Tuning an antibody against the exodeoxyribonuclease 7 small subunit

The surface this antibody Fv covers on the exodeoxyribonuclease 7 small subunit of Mycobacterium avium is made of helices and a loop, where charged side chains mingle with small nonpolar patches. All structures and binding changes described here are computed, with none measured in the lab.

Target sequence: MANNKKDEQAAAATPISRLGYEACRDELIEVVRQLEQGGLDLDASLNLWERGEQLAKRCEEHLAGARKRIEDALAAGEADDD

Starting antibody: VH: EVQLVQSGAEVKKPGESLKISCKGSGYNFTAYYIGWVRQMPGKGLEWMGIISPALSFARYSPSFQGQVTISADKSITTAYLQWSSLKASDTAMYYCARAFENVYLDYWGQGTLVTVSS VL: DIVMTQTPLSSPVTLGQPASISCRSSQSLEDVFGEILLSWLQQRPGQPPRLLIYDVSNRASGVPDRFSGSGAGTDFTLKISRVEAEDVGVYYCMQVLEYPHTFGGGTKVEIK

This is the structural model for those sequences.
């Protein structure tokens, strides 16, 4: 019954897309805490888990972006070497 | 049509409690964060904090941490801003706003004027 | 906290003439993806604020193309190519890179 809520909400935007790393991390911690508390029905648990997946992915994207910035800086230093 | 309708103006005395509301309609309420912004008379805008209604998880500017409570009831698509003990310096216009991409305040409520005087 | 500084404080402009509003941040607003998280708001007299521009230069829905944003690093500009009577109000820049989100002090645009 609650399938494809993302498809139905596609025009509503991606709710996590501009959050910074620390904001995503802290909200991910809260999602985990609520899942560990229990007492949610199936639909609520799935929605919460899906939000956690989005937050985790955004955290990984932040870390990858930071790594790329470091890699680019190292490559620029190597290009200056003879 | 996206709308944020705030509760009416309030006249209060110092030390009284207050809870003002912001009801969202015309969109999927839990898909967007709600921010709260203060505007003191004749002054600029101040970001007070933001809430994820889906998580009931709020964040506060350091200037407002411990001074107000931000909450939401997603079953009635409503966010709240609450004081346990008002001060005269809380006299201001308070806006709620929907956060596009969780950060940009794209749709704003009409504002709630709070006047705190002895 | 990131400090946002706007100039001028007031910009009286003749109808049909351009206006230019400056905003400076105390640090870069660029995230690790290369996106610059700066927005502009308009507050007409007696009204709530309205989003005009996000990500430096993207106009929000329903915003006329006479509004344009530009900038890089810590220096940002909002331009109104031909000021109309309805453009009277206070304009704010706002950074959304990190919490707390912060606003500039505002620039009042008024018709001479």
């Amino acid at each position: 019954m609650a399938n494809n809520k993302k498809d139905e909400q596609a025009a509503a935007a991606t709710p996590i897309s501009r959050l910074g790393y620390e904001a995503c991390r802290d909200e991910l911690i809260e999602v985990v805490r609520q899942l560990e508390q229990g007492g949610l029905d199936l639909d609520a648990s799935l929605n919460l888990w899906e939000r956690g997946e989005q937050l985790a992915k955004r955290c990984e994207e932040h870390l990858a972006g930071a790594r790329k910035r470091i890699e680019d800086a190292l490559a620029a230093g190597e290009a200056d070497d003879d | 049509e996206v709308q944020l309708v705030q509760s009416g103006a309030e006249v209060k005395k110092p030390g009284e409690s207050l809870k003002i509301s912001c009801k969202g309609s015309g969109y999927n309420f839990t898909a967007y964060y709600i921010g709260w912004v203060r505007q003191m008379p004749g002054k600029g805008l101040e970001w007070m904090g933001i809430i994820s209604p889906a998580l009931s998880f709020a964040r506060y500017s350091p200037s407002f941490q411990g001074q107000v409570t931000i909450s939401a009831d997603k079953s009635i698509t409503t966010a709240y801003l609450q004081w346990s003990s008002l001060k005269a310096s809380d006299t201001a216009m308070y806006y709620c706003a929907r956060a596009f991409e969780n950060v940009y305040l794209d749709y704003w409520g009409q504002g709630t004027l709070v006047t705190v005087s002895s | 906290d990131i400090v946002m500084t706007q100039t001028p404080l007031s910009s009286p402009v003749t109808l049909g003439q351009p206006a230019s509003i400056s905003c400076r941040s105390s640090q870069s607003l660029e995230d690790v993806f290369g996106e610059i998280l700066l927005s502009w708001l308009q507050q007409r007299p007696g009204q709530p604020p309205r989003l005009l521009i996000y990500d430096v230069s993207n106009r929000a829905s329903g915003v006329p193309d006479r509004f344009s944003g530009s900038g890089a690093g810590t220096d940002f500009t909002l331009k109104i190519s031909r000021v109309e009577a309805e453009d009277v109000g206070v304009y704010y820049c706002m950074q959304v890179l990190e919490y707390p989100h912060t606003f500039g002090g505002g620039t009042k645009v008024e018709i001479k």

Numbering is sequential along each chain. Antibody residues are marked heavy or light, and unmarked residues belong to the target.

1. Light V32, in CDR-L1, rests against H62, G65 and A66 on a target helix. What does light V32->P do? Prediction: The mutant scores far below the starting design. Proline only grazes H62 and R69, the antibody shifts, and hydrogen bonds from heavy Y33 to R51 and heavy N102 to the P15 backbone disappear. The rigid ring probably distorts a loop that fits this helix.

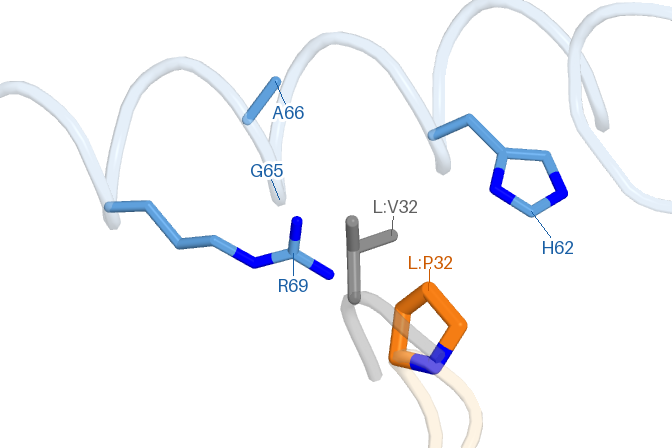
Light V32->P near target H62, G65, A66 and R69, with the old side chain gray, the new one orange and target residues blue. These views use one predicted model apiece and draw its polar contacts as dashes; the text counts only contacts that most of the models share.

2. Heavy S52 brushes R51, light D55 forms a salt bridge with R18, and light Y99 lies against A23. What follows from combining heavy S52->E, light D55->W and light Y99->L? Prediction: Predicted affinity falls relative to the start. The glutamate pairs with R51 but sits near the like-charged E27, the tryptophan skims K6 and R18, and the leucine meets L19. In the shifted complex, R18 loses its salt bridges to both light D55 and heavy E101. That is a plausible cost, though no substitution is tested alone.

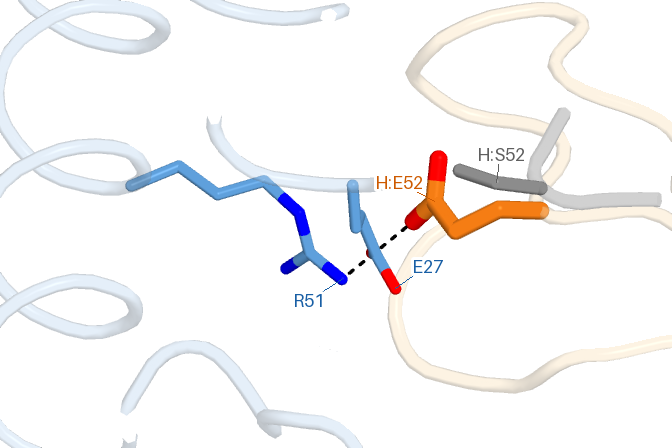
Heavy S52->E with target E27 and R51.

3. Heavy F57 covers D26, E27 and E30, heavy E101 pairs with R18, and heavy N102 touches L19 and hydrogen-bonds to the P15 backbone. How do heavy F57->Y, E101->F and N102->M fare together? Prediction: By the model, this mutant is far less likely to bind than the start. It cannot be placed reliably on the target, so no new contacts explain the result. Removing the charge facing R18 is one possible cause.

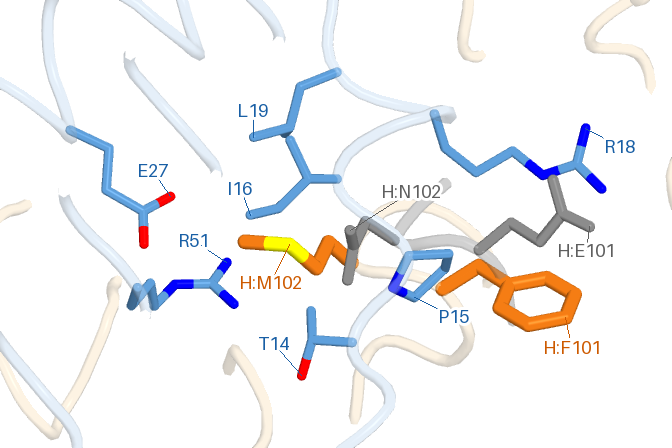
Heavy N102->M and E101->F near target P15, I16, R18 and L19.

4. Heavy L55, in CDR-H2, nestles against E27 and V31, with a backbone hydrogen bond to Q34. What is the effect of heavy L55->R? Prediction: The substitution is predicted to be strongly deleterious, and the starting design stays. No dependable binding arrangement emerges. Although E27 offers an opposite charge, a long cationic side chain may fit poorly beside V31 and the nearby R51.

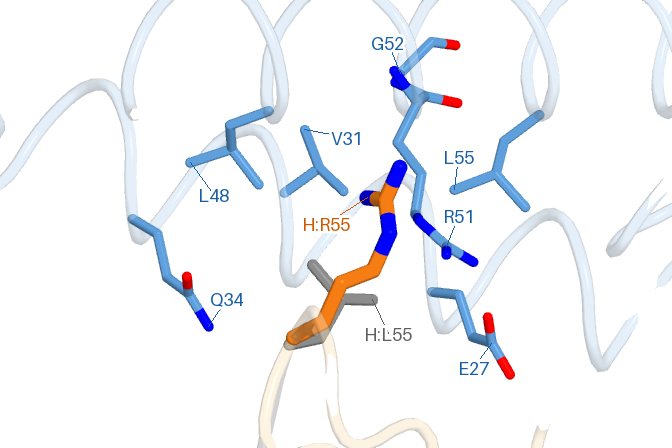
Heavy L55->R, overlaid on the earlier design's pose, with target E27, V31, Q34 and R51.

5. Heavy R59, also in CDR-H2, forms a salt bridge with D26, touches A23 and hydrogen-bonds to its backbone. What does heavy R59->T do? Prediction: The mutant scores above the start and becomes the best design so far. Threonine makes no lasting target contact, the antibody resettles, and heavy N102 loses its bond to P15. These losses do not explain the gain; perhaps a shorter side chain lets the rest of the interface sit more comfortably.

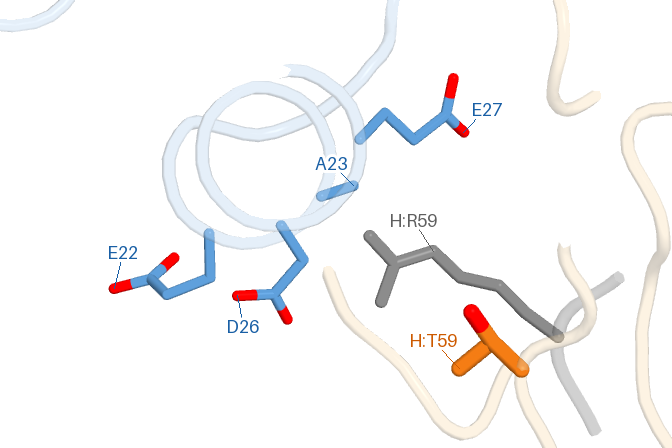
Heavy R59->T with target E22, A23, D26 and E27.

6. With heavy T59 carried forward, heavy L55 also reaches R51, heavy F57 still covers D26, E27 and E30, and heavy N28 has no stable target partner. What happens with heavy N28->G, L55->I and F57->N? Prediction: Predicted affinity falls far below that of the best design so far, and the antibody's placement becomes uncertain. Altering two CDR-H2 side chains that lie on the same helix may undo their packing, but the substitutions' effects cannot be separated.

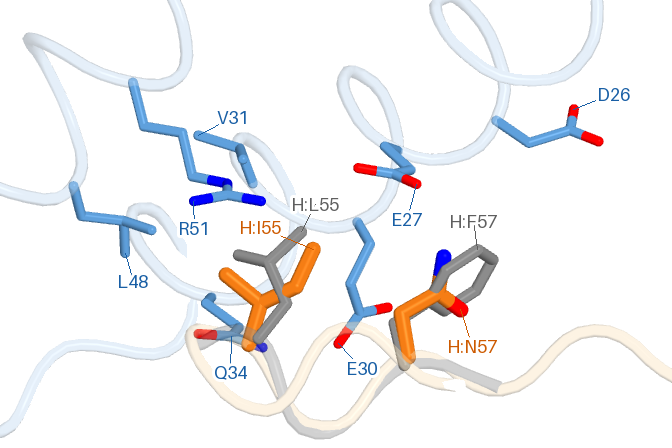
Heavy L55->I and F57->N, overlaid on the earlier design's pose, with target D26, E27, E30, V31 and R51.

7. Heavy F100, in CDR-H3, leans on K6. How does heavy F100->L compare? Prediction: It is predicted to diminish binding and is not kept. Leucine has no persistent target contact, and the antibody moves. The aromatic ring may provide reach or loop support that leucine lacks.

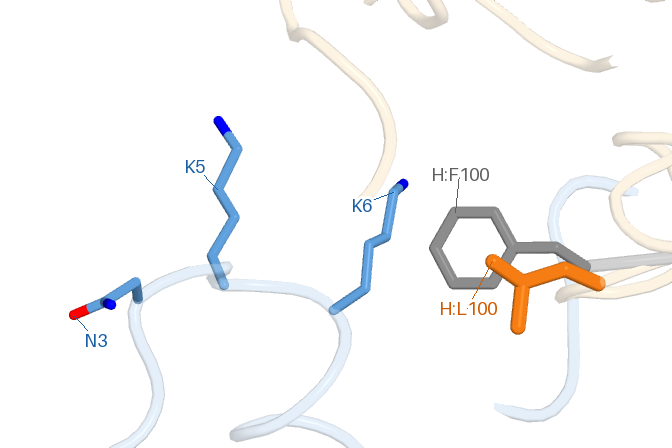
Heavy F100->L near target N3, K5 and K6.

8. Heavy L55 contacts E27, V31, Q34 and R51, heavy Y104 grazes R18, and light Y99 sits on A23. What comes of heavy L55->T, heavy Y104->G and light Y99->L? Prediction: The mutant scores below the best design so far. Threonine hydrogen-bonds to E27 and keeps the backbone bond to Q34, glycine has no steady partner, and leucine only brushes L19 and A23. The shifted antibody gains bonds to S17 and R51, but heavy Y33 loses its E27 packing and its R51 bond. The new polar contacts apparently fail to offset lost packing, with no single substitution clearly responsible.

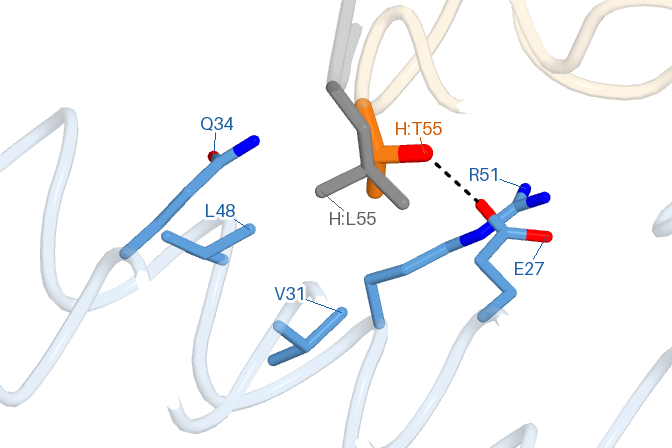
Heavy L55->T with target E27, V31, Q34 and R51.

9. What if the ring resting on K6 gives way to a polar amide, in heavy F100->Q? Prediction: The model makes this mutant less likely to bind than the best design so far. Like leucine, glutamine holds no steady target contact, and the complex shifts. Since both nonpolar and polar replacements lose ground, the ring's size or shape probably matters.

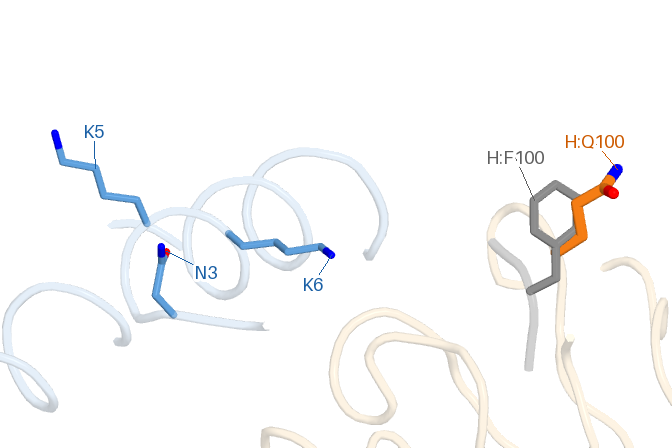
Heavy F100->Q near target N3, K5 and K6.

10. Heavy E101, in CDR-H3, now forms salt bridges with K6 and R18, lies along R18 and bonds to it backbone to backbone. What does heavy E101->F do alone? Prediction: Predicted affinity falls sharply, so glutamate stays. The model finds no reliable placement. A bulky, uncharged ring probably suits this basic patch poorly, which could also account for mutant 3.

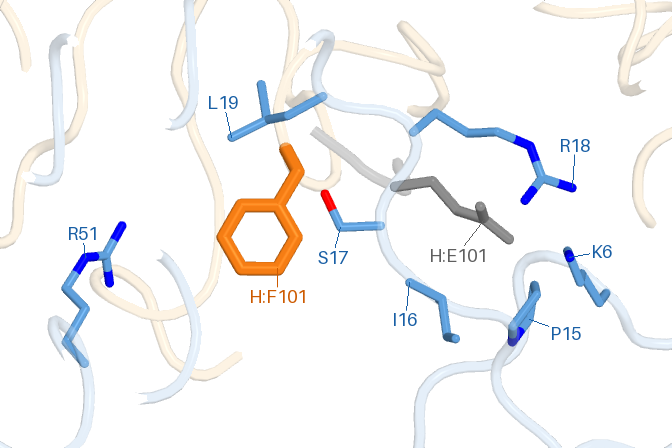
Heavy E101->F, overlaid on the earlier design's pose, with target K6, S17, R18 and L19.

11. Light Y99, in CDR-L3, rests on A23. What follows when light Y99->F removes its hydroxyl? Prediction: The substitution is predicted to be deleterious and is dropped. Phenylalanine touches both L19 and A23, but the antibody shifts and heavy F100 leaves K6. The hydroxyl may help set the orientation, although it has no evident hydrogen bond to the target.

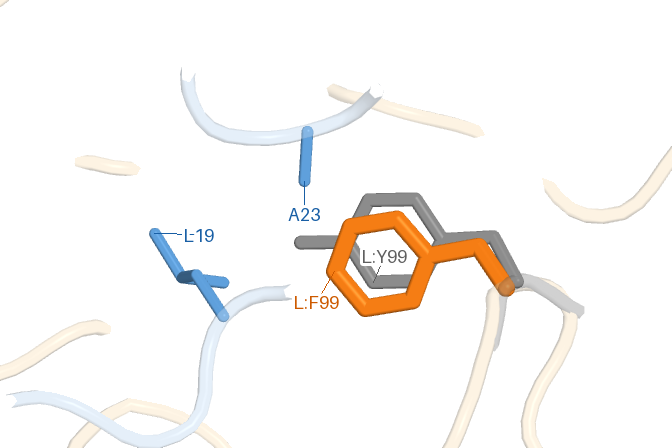
Light Y99->F with target L19 and A23.

12. Heavy A54 just reaches R51, heavy F57 covers D26, E27 and E30, and light E35 skims R18. How do heavy A54->F, heavy F57->Y and light E35->W fare? Prediction: Together they are predicted to boost binding, and all three enter the best design so far. Phenylalanine lies against N47, L48 and R51, tyrosine against E27 and E30, and tryptophan against R18. As the antibody shifts, heavy L55 leaves R51 and heavy F100 leaves K6, so that K6 contact seems dispensable. Covering more helical surface plausibly helps, but this mutant cannot apportion the credit.

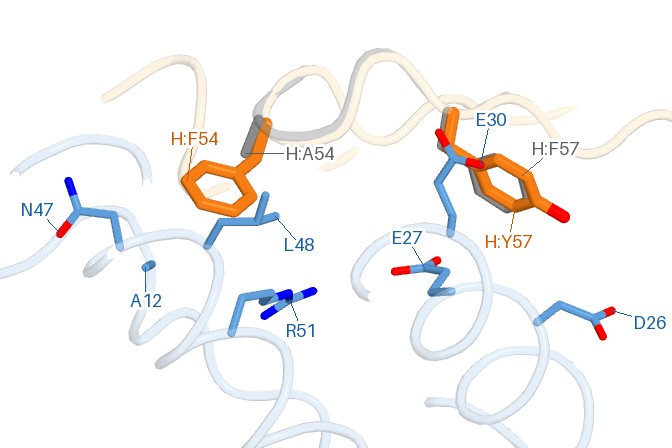
Heavy F57->Y and A54->F with target E27, E30, N47, L48 and R51.

13. In this design, heavy N102 in CDR-H3 again hydrogen-bonds to the P15 backbone. What is the effect of heavy N102->P? Prediction: Predicted affinity rises, making this the best design so far. Proline exchanges the hydrogen bond for packing against I16 and L19, while heavy F54 gains A11 and heavy Y33 loses L19. A compact nonpolar ring likely suits these hydrophobic loop residues and may also steady CDR-H3.

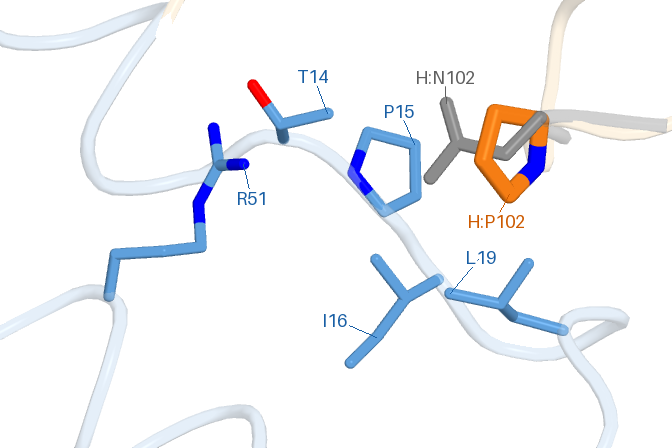
Heavy N102->P near target P15, I16 and L19.

14. Light W35, in CDR-L1, lies against R18. What happens on restoring the original residue with light W35->E? Prediction: The reversal is predicted to be about neutral, and tryptophan is retained. Glutamate also lies against R18 and adds a salt bridge, so either chemistry appears to serve. This suggests that the gain in mutant 12 owes more to one or both heavy substitutions.

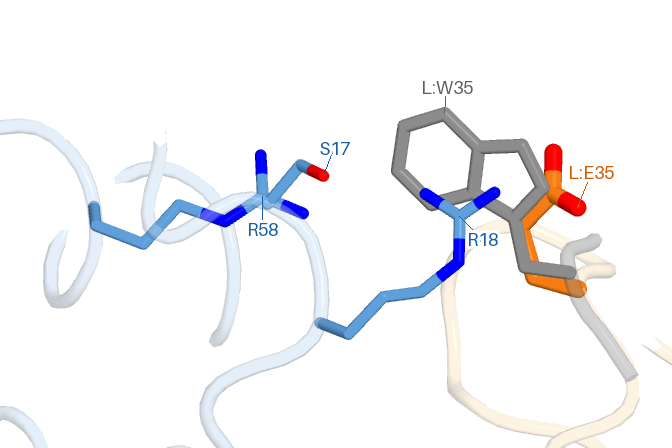
Light W35->E with target S17, R18 and R58.

15. Heavy S52, in CDR-H2, makes only glancing contact with R51. What does heavy S52->Y do? Prediction: The mutant scores about level with the best design so far, and serine stays. Tyrosine presses against T14 and R51 and hydrogen-bonds to both. The added contacts do not explain the tie; the cost of burying polar groups may cancel their benefit.

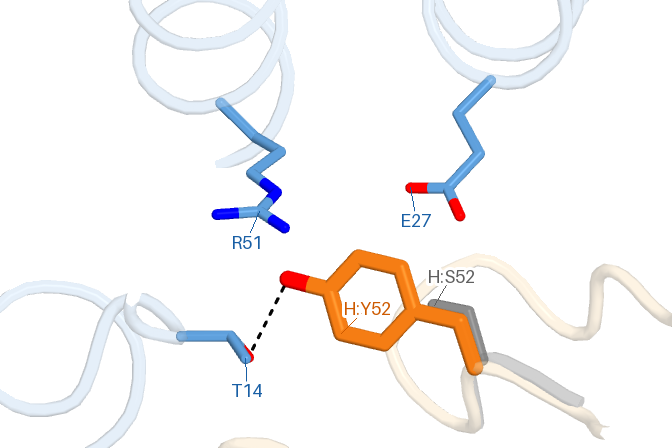
Heavy S52->Y with target T14, E27 and R51.

The best design overall is mutant 13, carrying heavy A54->F, F57->Y, R59->T and N102->P, plus light E35->W. It scores far above the start, and the model is confident in its interface.

Final antibody: VH: EVQLVQSGAEVKKPGESLKISCKGSGYNFTAYYIGWVRQMPGKGLEWMGIISPFLSYATYSPSFQGQVTISADKSITTAYLQWSSLKASDTAMYYCARAFEPVYLDYWGQGTLVTVSS VL: DIVMTQTPLSSPVTLGQPASISCRSSQSLEDVFGWILLSWLQQRPGQPPRLLIYDVSNRASGVPDRFSGSGAGTDFTLKISRVEAEDVGVYYCMQVLEYPHTFGGGTKVEIK

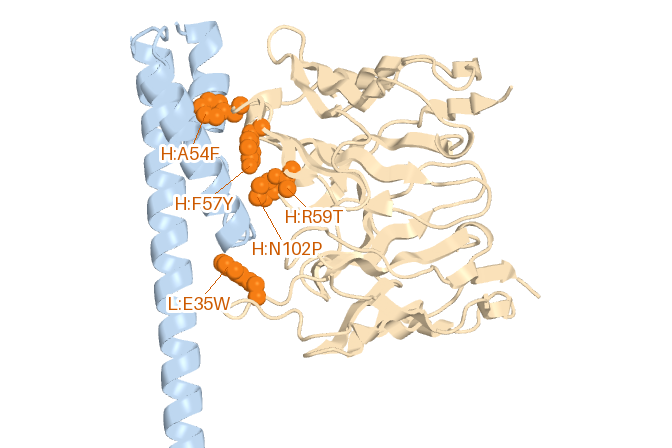
The whole final complex, with the target pale blue, the antibody pale orange and side chains that differ from the start as orange spheres.

Against this target, the predictions favor surrounding R18 with acidic side chains at heavy 101 and light 55, with either tryptophan or glutamate at light 35. Next door, I16 and L19 suit compact nonpolar residues, supplied by heavy P102 and V103. The helix bearing E27 takes heavy Y33, leucine at heavy 55 and an aromatic ring at heavy 57, while heavy F54, tested only in combination, covers N47, L48 and R51. Light V32 and F33 cover the helix around H62.

The predictions also favor threonine over arginine at heavy 59, and keeping heavy F100 and light Y99. They argue against proline at light 32, arginine at heavy 55, and aromatic replacements for the acids at heavy 101 and, less certainly, light 55. Extra hydrogen bonds or salt bridges alone do not assure higher predicted affinity.